Client: My target is a YbjN domain-containing protein from a Thermoleophilaceae bacterium. The site lies mostly on its strands, with nearby loops and a little helix.

Target sequence: MAAVDLVHDYISALPGESRRLAHTEWGVTVPADQAEGWPLDIGLRIHEGLLRVQAFAASADEAFDPWLLLHWNRQTRMARFSCTRDRDIWVQADLPVTQLDEERIDALLGLVAEGAGVVRRFRAAAHEHSA

Starting nanobody: QVQLQESGGGLVQPGGSLRLSCAASGFTSTPAAMRWYRQAPGEEREFVAFISIGDGYTNYADSVKGRFTISRDNGKNTLYLQMNSLKPEDTAVYFCVATDPFGRESWGQGTQVTVSS

Predicted starting complex, target first:
């Protein structure tokens, strides 16, 4: 079974909001009440032999210490925190397409969603203390 | 493909106000966030303002805090930047940017704001 078909079959069976965005791209939206404040848009893309699962977690602001993300990366498995030049915080995970199965795709989605939630909870707490 | 079109720029005196608009179309999914950037001649582009589409959380560059307000309409297809107390250093081309779920940015063509003294 082609990797694209495997991911598509998995996404099509998910409850909730999901969409095919392009031939090798999918989106899953976690509702606000399950995503720590606002909807979480998770992207899945096959490119150059990898399935990448990723989400924009939150923007960094003055109260958010980017060195904390590097410290947290010591504890993560499979997923990682990263930032853009504009200091947006992302959670990303990759899996070779040769290793895809339903269980592993599901695990990547869960890790990315959990990581985004951690960032969002921390940022909300930092805002309250910086007032 | 996402299409962004800015409008509302122009010539304004220091201390004046402008409201920029960004019309968005062609989205295949709701973007996670939208932003305004600006670029003055000979300079690198600079972040101005951010809005999270979900909960309306906003953030601003220090240089514009208290003077600029980012917002969007109830229809969710138009982004605004209200610019008050404009200064000559606010002179730039202003760009609207949307980020898709994969971190790819879609940029508008820009609208010129000139604050002349």
């Amino acid at each position: 079974m082609a990797a694209v078909d495997l991911v598509h079959d998995y996404i099509s069976a998910l409850p909730g909001e999901s969409r095919r965005l392009a031939h090798t791209e999918w989106g899953v939206t976690v509702p606000a009440d399950q995503a720590e404040g606002w909807p979480l848009d998770i992207g899945l893309r096959i490119h150059e032999g990898l399935l990448r699962v990723q989400a924009f977690a939150a923007s960094a602001d003055e109260a958010f210490d980017p060195w904390l993300l590097l410290h947290w990366n010591r504890q993560t498995r499979m997923a990682r925190f990263s930032c853009t030049r504009d200091r947006d915080i992302w959670v990303q995970a990759d899996l070779p397409v040769t290793q895809l199965d339903e269980e592993r795709i599901d695990a990547l989605l869960g890790l990315v969603a959990e990581g985004a939630g951690v960032v969002r909870r921390f940022r909300a707490a930092a805002h309250e203390h910086s007032a | 493909q996402v299409q962004l079109q800015e409008s509302g720029g122009g010539l304004v005196q220091p201390g004046g106000s402008l409201r920029l608009s960004c019309a968005a179309s062609g989205f295949t999914s709701t973007p996670a966030a939208m932003r305004w950037y600006r670029q003055a001649p000979g300079e690198e582009r600079e972040f101005v303002a951010f809005i999270s589409i979900g909960d309306g959380y906003t953030n601003y560059a220090d240089s514009v805090k208290g003077r600029f307000t980012i917002s969007r309409d109830n229809g969710k297809n138009t982004l605004y930047l209200q610019m008050n107390s404009l200064k000559p250093e606010d002179t730039a081309v202003y760009f609207c940017v949307a980020t898709d779920p994969f971190g790819r940015e879609s940029w508008g063509q820009g609208t010129q704001v000139t604050v002349s003294s």

Consultant: All structures and effects on binding here come from calculation rather than experiment. Residues are numbered sequentially along each chain, without antibody conventions.

Client: The first step is T99→Y in the binder's CDR3, where threonine grazes target W90. What happens?

Consultant: The swap is predicted to be helpful and gives the running best. Y99 brushes target D86, and binder S29 gains a hydrogen bond to target D41. Tyrosine's own faint contact hardly explains the gain.

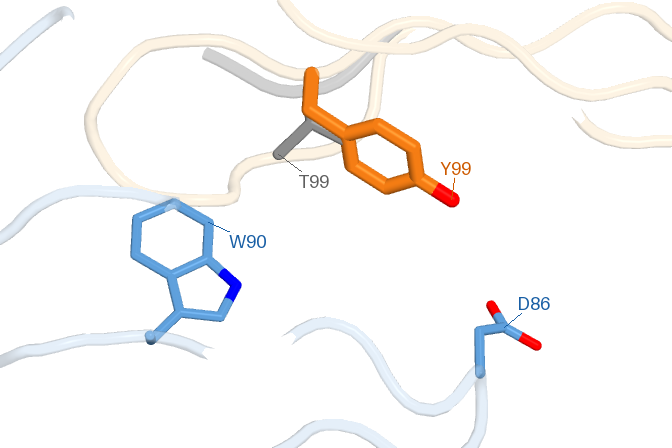
T99→Y beside target D86 and W90, with the old side chain gray, the new orange and target residues blue. These views use one predicted model apiece and draw its polar contacts as dashes; the description keeps to bonds found in a majority of the models.

Client: What about D55→F in CDR2? The aspartate rests against target W38 and forms a salt bridge with target R123.

Consultant: It is predicted to be very harmful, so D55 stays. No reliable binding pose emerges. Phenylalanine cannot pair with arginine's charge as aspartate does, and may be too bulky here.

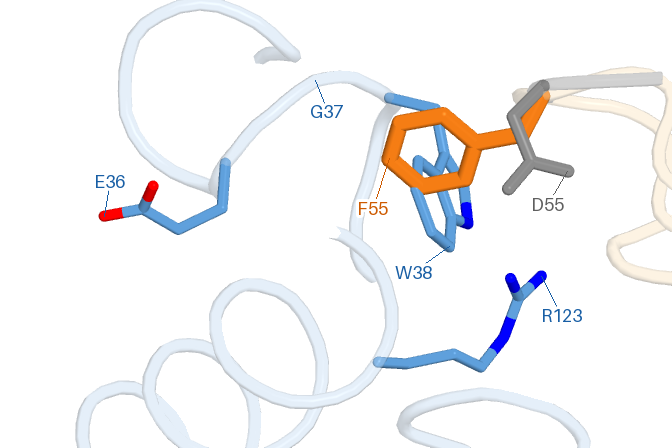
D55→F laid onto the earlier pose, near target W38 and R123.

Client: Next come Y57→W in CDR2 and P101→L in CDR3. Tyrosine lies against target D61, R123 and H127; proline skims target L21, D41, G43, Q54 and W90.

Consultant: Together they are predicted to be helpful, and both carry forward. W57 keeps target D61 and H127. L101 presses on target D41 and G43 and makes a backbone hydrogen bond to target Q54, although binder S29 loses its bond. Leucine may cover the strands better, but neither swap is tested alone.

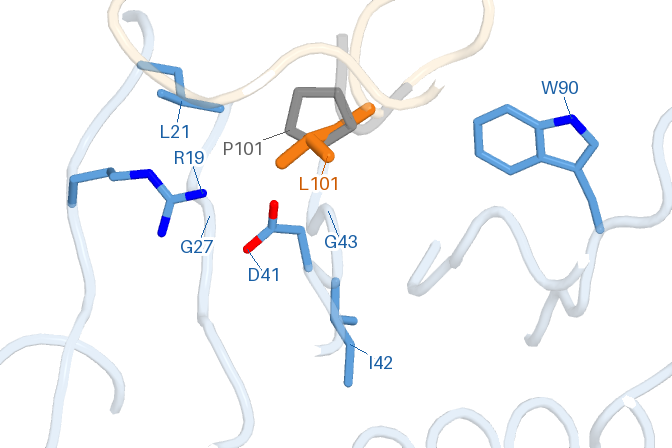
P101→L among target residues including D41, I42 and G43.

Client: And T28→S and T30→H in CDR1, with D55→G? T28 lightly touches target R19 and L21, T30 grazes target D41, and D55 meets target W38.

Consultant: This step is predicted to be harmful and is dropped. None of the new residues holds a steady contact. Binder F47, I53 and W57 gain contacts, but binder A32 leaves target F56 and binder R35 leaves target D86, suggesting a less favorable seating.

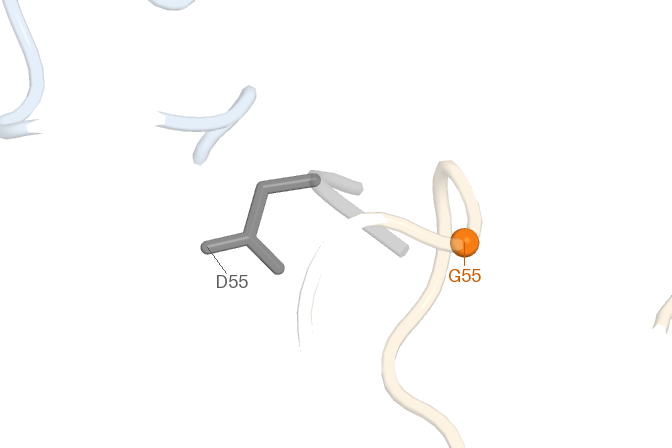
D55→G with the old binder laid onto the new pose, and no target residue close enough to draw.

Client: How about S29→Y with F102→I? Serine brushes target R19 and L21, while the CDR3 phenylalanine covers target L21, E25, G43, L44 and R45.

Consultant: The pair is predicted to be harmful, so the running best stands. Y29 leans on target R19. I102 keeps target E25 and R45 and makes a backbone hydrogen bond to target Q54, while binder L101 loses its own. Reduced coverage may be the cost, though the swaps cannot be separated here.

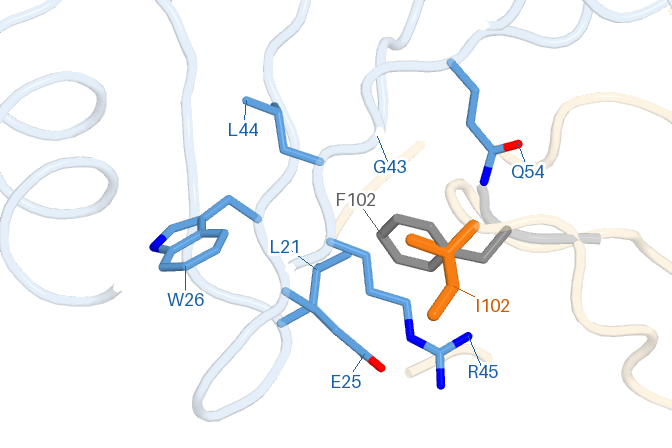
F102→I with target residues including L21, E25, R45 and Q54.

Client: Take A32→G, D55→P and F102→S together. The CDR1 alanine sits against target F56, D55 against target W38, and F102 on that same strand patch.

Consultant: They are predicted to be very harmful and are not kept. The model finds no dependable pose. Glycine and serine remove packing surface, while proline removes a charge and constrains the loop; any of these could matter.

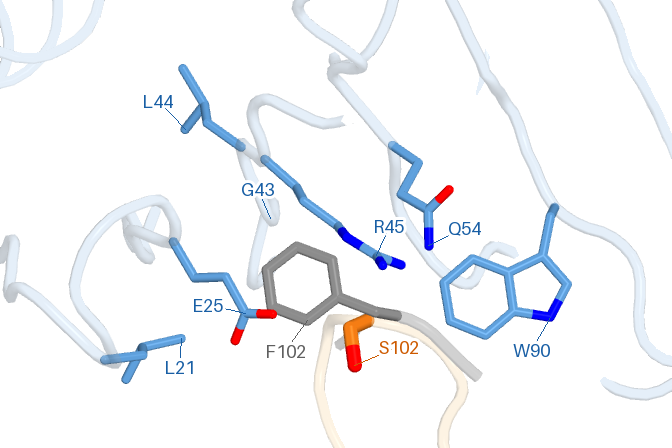
F102→S laid onto the earlier pose, near target L21, E25, G43, L44 and R45.

Client: What of D100→S alone? This CDR3 aspartate only just reaches target W90.

Consultant: That swap is predicted to be very harmful, leaving no trustworthy pose, so D100 remains. Its target contact does not explain this. Perhaps aspartate holds the loop in shape.

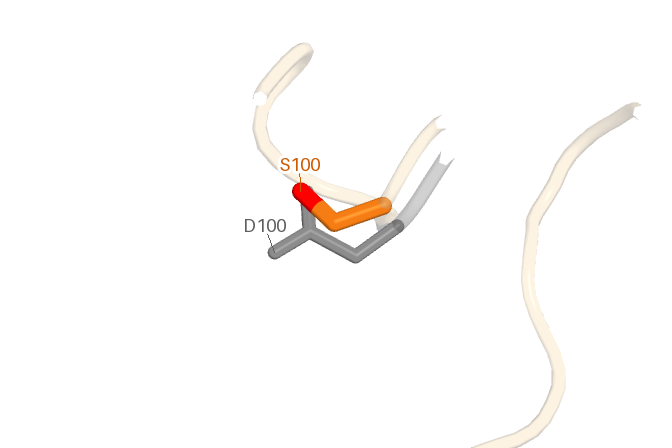
D100→S, with no target residue near enough to show.

Client: Then D55→E with L101→Y? D55 touches target W38; L101 lies on target D41 and G43 and bonds through its backbone to target Q54.

Consultant: The combination is predicted to be very harmful and is discarded. Y101 spreads to target L21, G27 and I42 and hydrogen-bonds to target D41. Yet E55 has no stable partner, binder A32 loses target F56, and binder R35 loses target D86. The larger side chains may shift the binder, trading local gains for losses elsewhere.

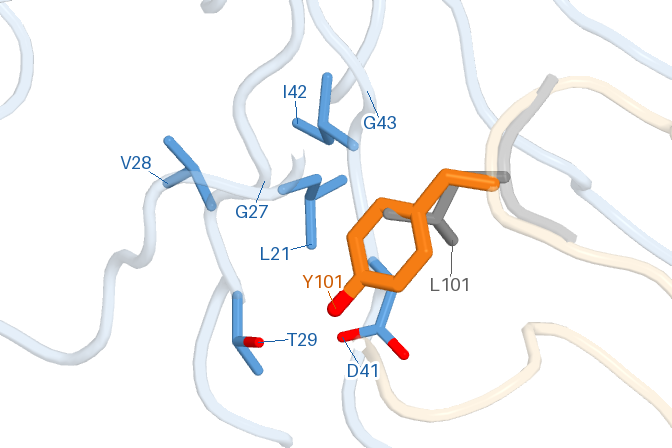
L101→Y with target residues including L21, G27, D41 and I42.

Client: Consider R35→V, L101→F and F102→Y. The CDR1 arginine forms salt bridges with target D86 and D88; the other two cover the strands around target G43.

Consultant: This set is predicted to be very harmful, and none is retained. No convincing pose appears. Lost charge pairing is a plausible cause, as is crowding by the larger CDR3 side chains.

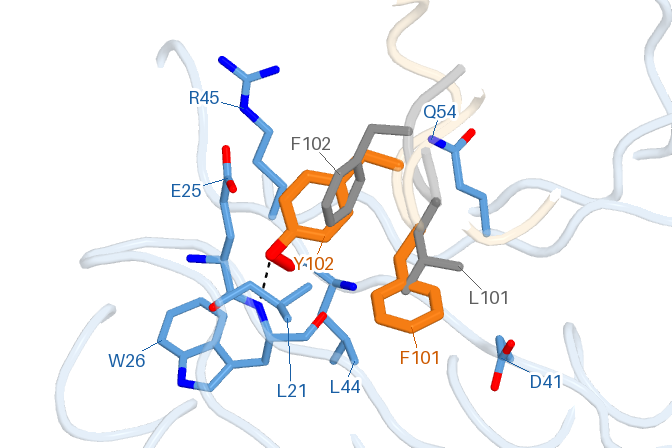
F102→Y and L101→F near target L21, E25, D41 and R45.

Client: And D100→Y, replacing the aspartate that skims target W90 with an aromatic ring?

Consultant: Tyrosine is predicted to be very harmful, with no reliable pose, and D100 stays. Since both a small and a large replacement fare badly, aspartate's charge or its role in shaping the loop may matter more than its faint contact.

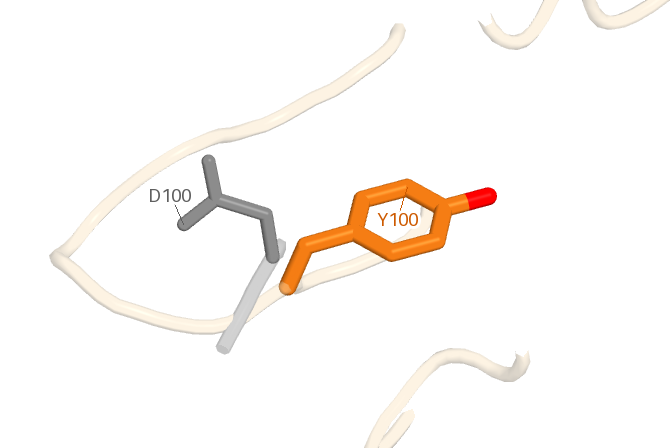
D100→Y, with no target residue close enough to appear.

Client: What does A32→T do, where alanine meets target F56?

Consultant: It is predicted to be helpful and joins the running best. T32 still contacts target F56, while binder A33 no longer does. The slightly larger threonine may fit the ring more snugly, though the contacts alone do not show why.

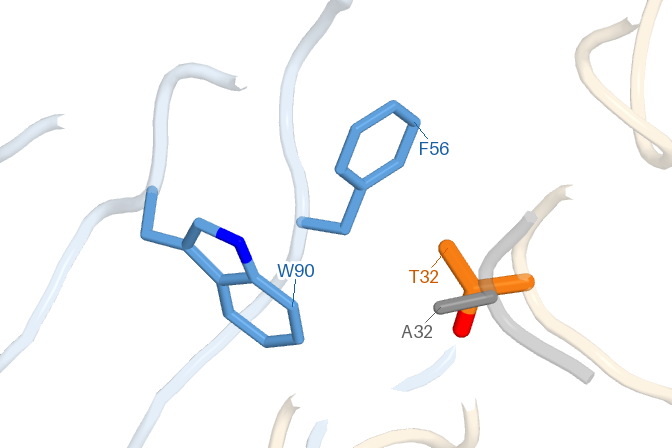
A32→T beside target F56 and W90.

Client: How does F102→I fare by itself? Phenylalanine covers target L21, E25, G43, L44 and R45, with a backbone hydrogen bond to target Q54.

Consultant: On its own it is predicted to be harmful, so F102 is kept. I102 holds the bond and target E25, G43 and R45, but loses target L21 and L44. Binder L101 gains target G27. The broad ring probably reaches the two leucines better than isoleucine can.

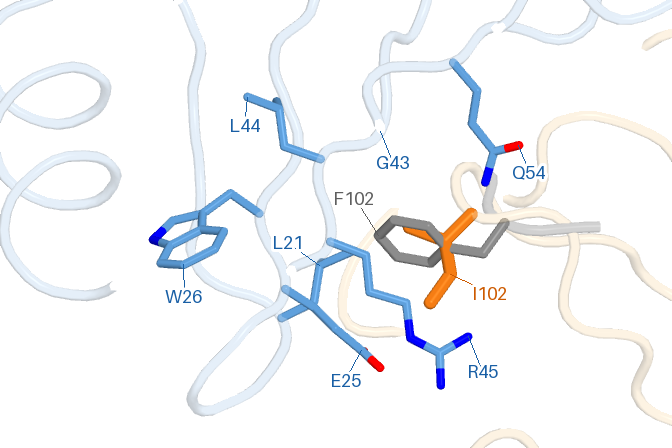
F102→I among target L21, E25, G43, L44, R45 and Q54.

Client: What about R35→H with R104→H? R35 pairs with target D86 and D88. R104, in CDR3, forms a salt bridge with target E25 but sits near the like charge of target R45.

Consultant: The two are predicted to be very harmful, and both arginines stay. No credible pose remains. Histidine is shorter and mostly uncharged, so it likely cannot maintain those salt bridges, though neither swap can be blamed alone.

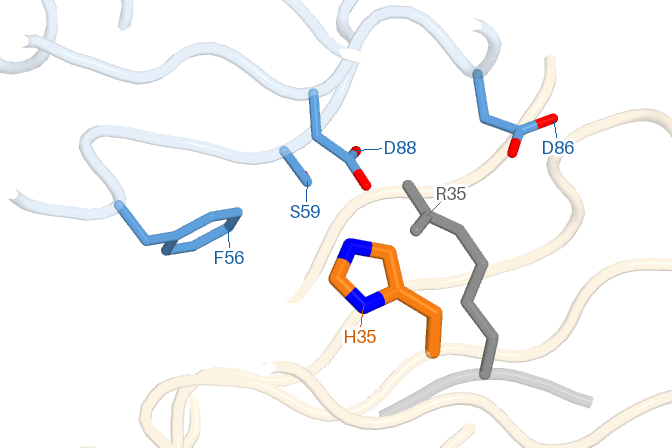
R35→H near target F56, S59, D86 and D88.

Client: Now S29→T, D55→E and R104→N? S29 grazes target R19 and L21, D55 rests on target W38, and R104 pairs with target E25.

Consultant: This step is predicted to be very harmful and is set aside. T29 settles on target L21, but E55 and N104 find no lasting partner. Binder S52, I53 and W57 gain contacts around target W38 and P39, while binder T32 loses target F56 and binder R35 its salt bridge to target D86. The pattern resembles the steps with D55→G and D55→E, hinting that D55 helps seat the binder.

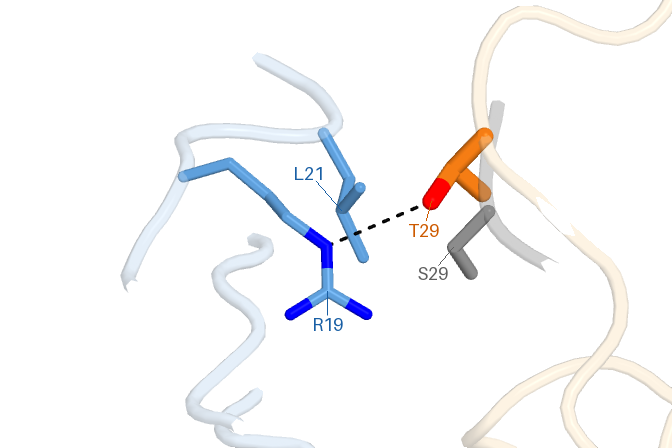
S29→T beside target R19 and L21.

Client: Take F50→I and S52→N in CDR2, with G103→N in CDR3. F50 lies against target F56 and S59, S52 brushes target F56, and G103 skims target Q54 and W90.

Consultant: The trio is predicted to be helpful and becomes the running best. N52 rests on target F56 and hydrogen-bonds to target S59, including its backbone, and to target R123. N103 meets target W90, and binder W57 gains target S59 and A60. I50 only grazes target S59 and D88; binder R35 loses its salt bridge to target D86, and binder F102 its bond to target Q54. The new polar network may outweigh those losses, but the swaps are not tested separately.

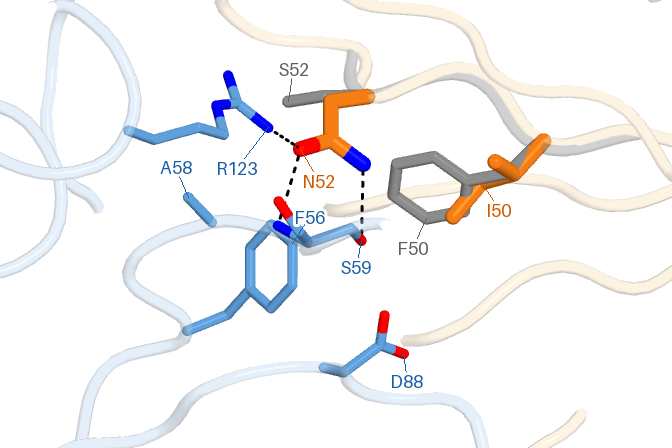
S52→N and F50→I with target F56, A58, S59, D88 and R123.

Client: Which design is best overall?

Consultant: The one carrying A32→T, F50→I, S52→N, Y57→W, T99→Y, P101→L and G103→N. It is predicted to be far better than the start, with a confidently modelled interface.

Final nanobody: QVQLQESGGGLVQPGGSLRLSCAASGFTSTPTAMRWYRQAPGEEREFVAIINIGDGWTNYADSVKGRFTISRDNGKNTLYLQMNSLKPEDTAVYFCVAYDLFNRESWGQGTQVTVSS

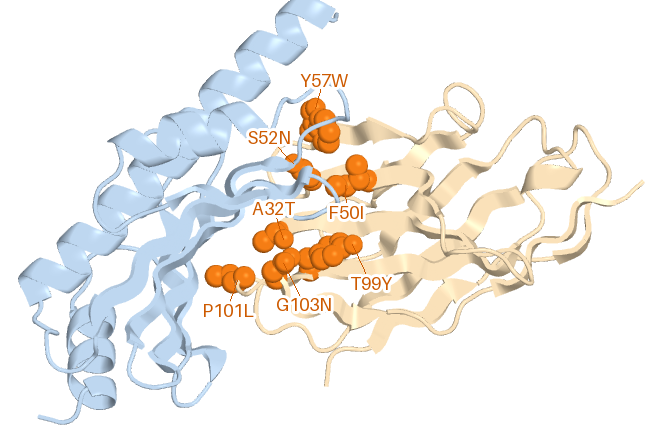
The whole final complex, target pale blue and binder pale orange, with side chains that differ from the start as orange spheres.

Client: So what does this target want from a binder?

Consultant: The predictions favor hydrophobic cover of the strands around target G43, with leucine at binder position 101 and phenylalanine at 102. They favor complementary charges: binder R35 with target D88, binder D55 with target R123, and binder R104 with target E25. The best design also sets threonine at 32 against target F56, a hydrogen-bonding asparagine at 52 beside target S59 and R123, a broad tryptophan at 57 over target S59 to D61, and asparagine at 103 on target W90.

They argue against shrinking F102 or replacing binder D55 or D100, even though D100 hardly meets the target. Removing either arginine or putting an aromatic ring at 101 also looks unfavorable, though those swaps appear only in combinations.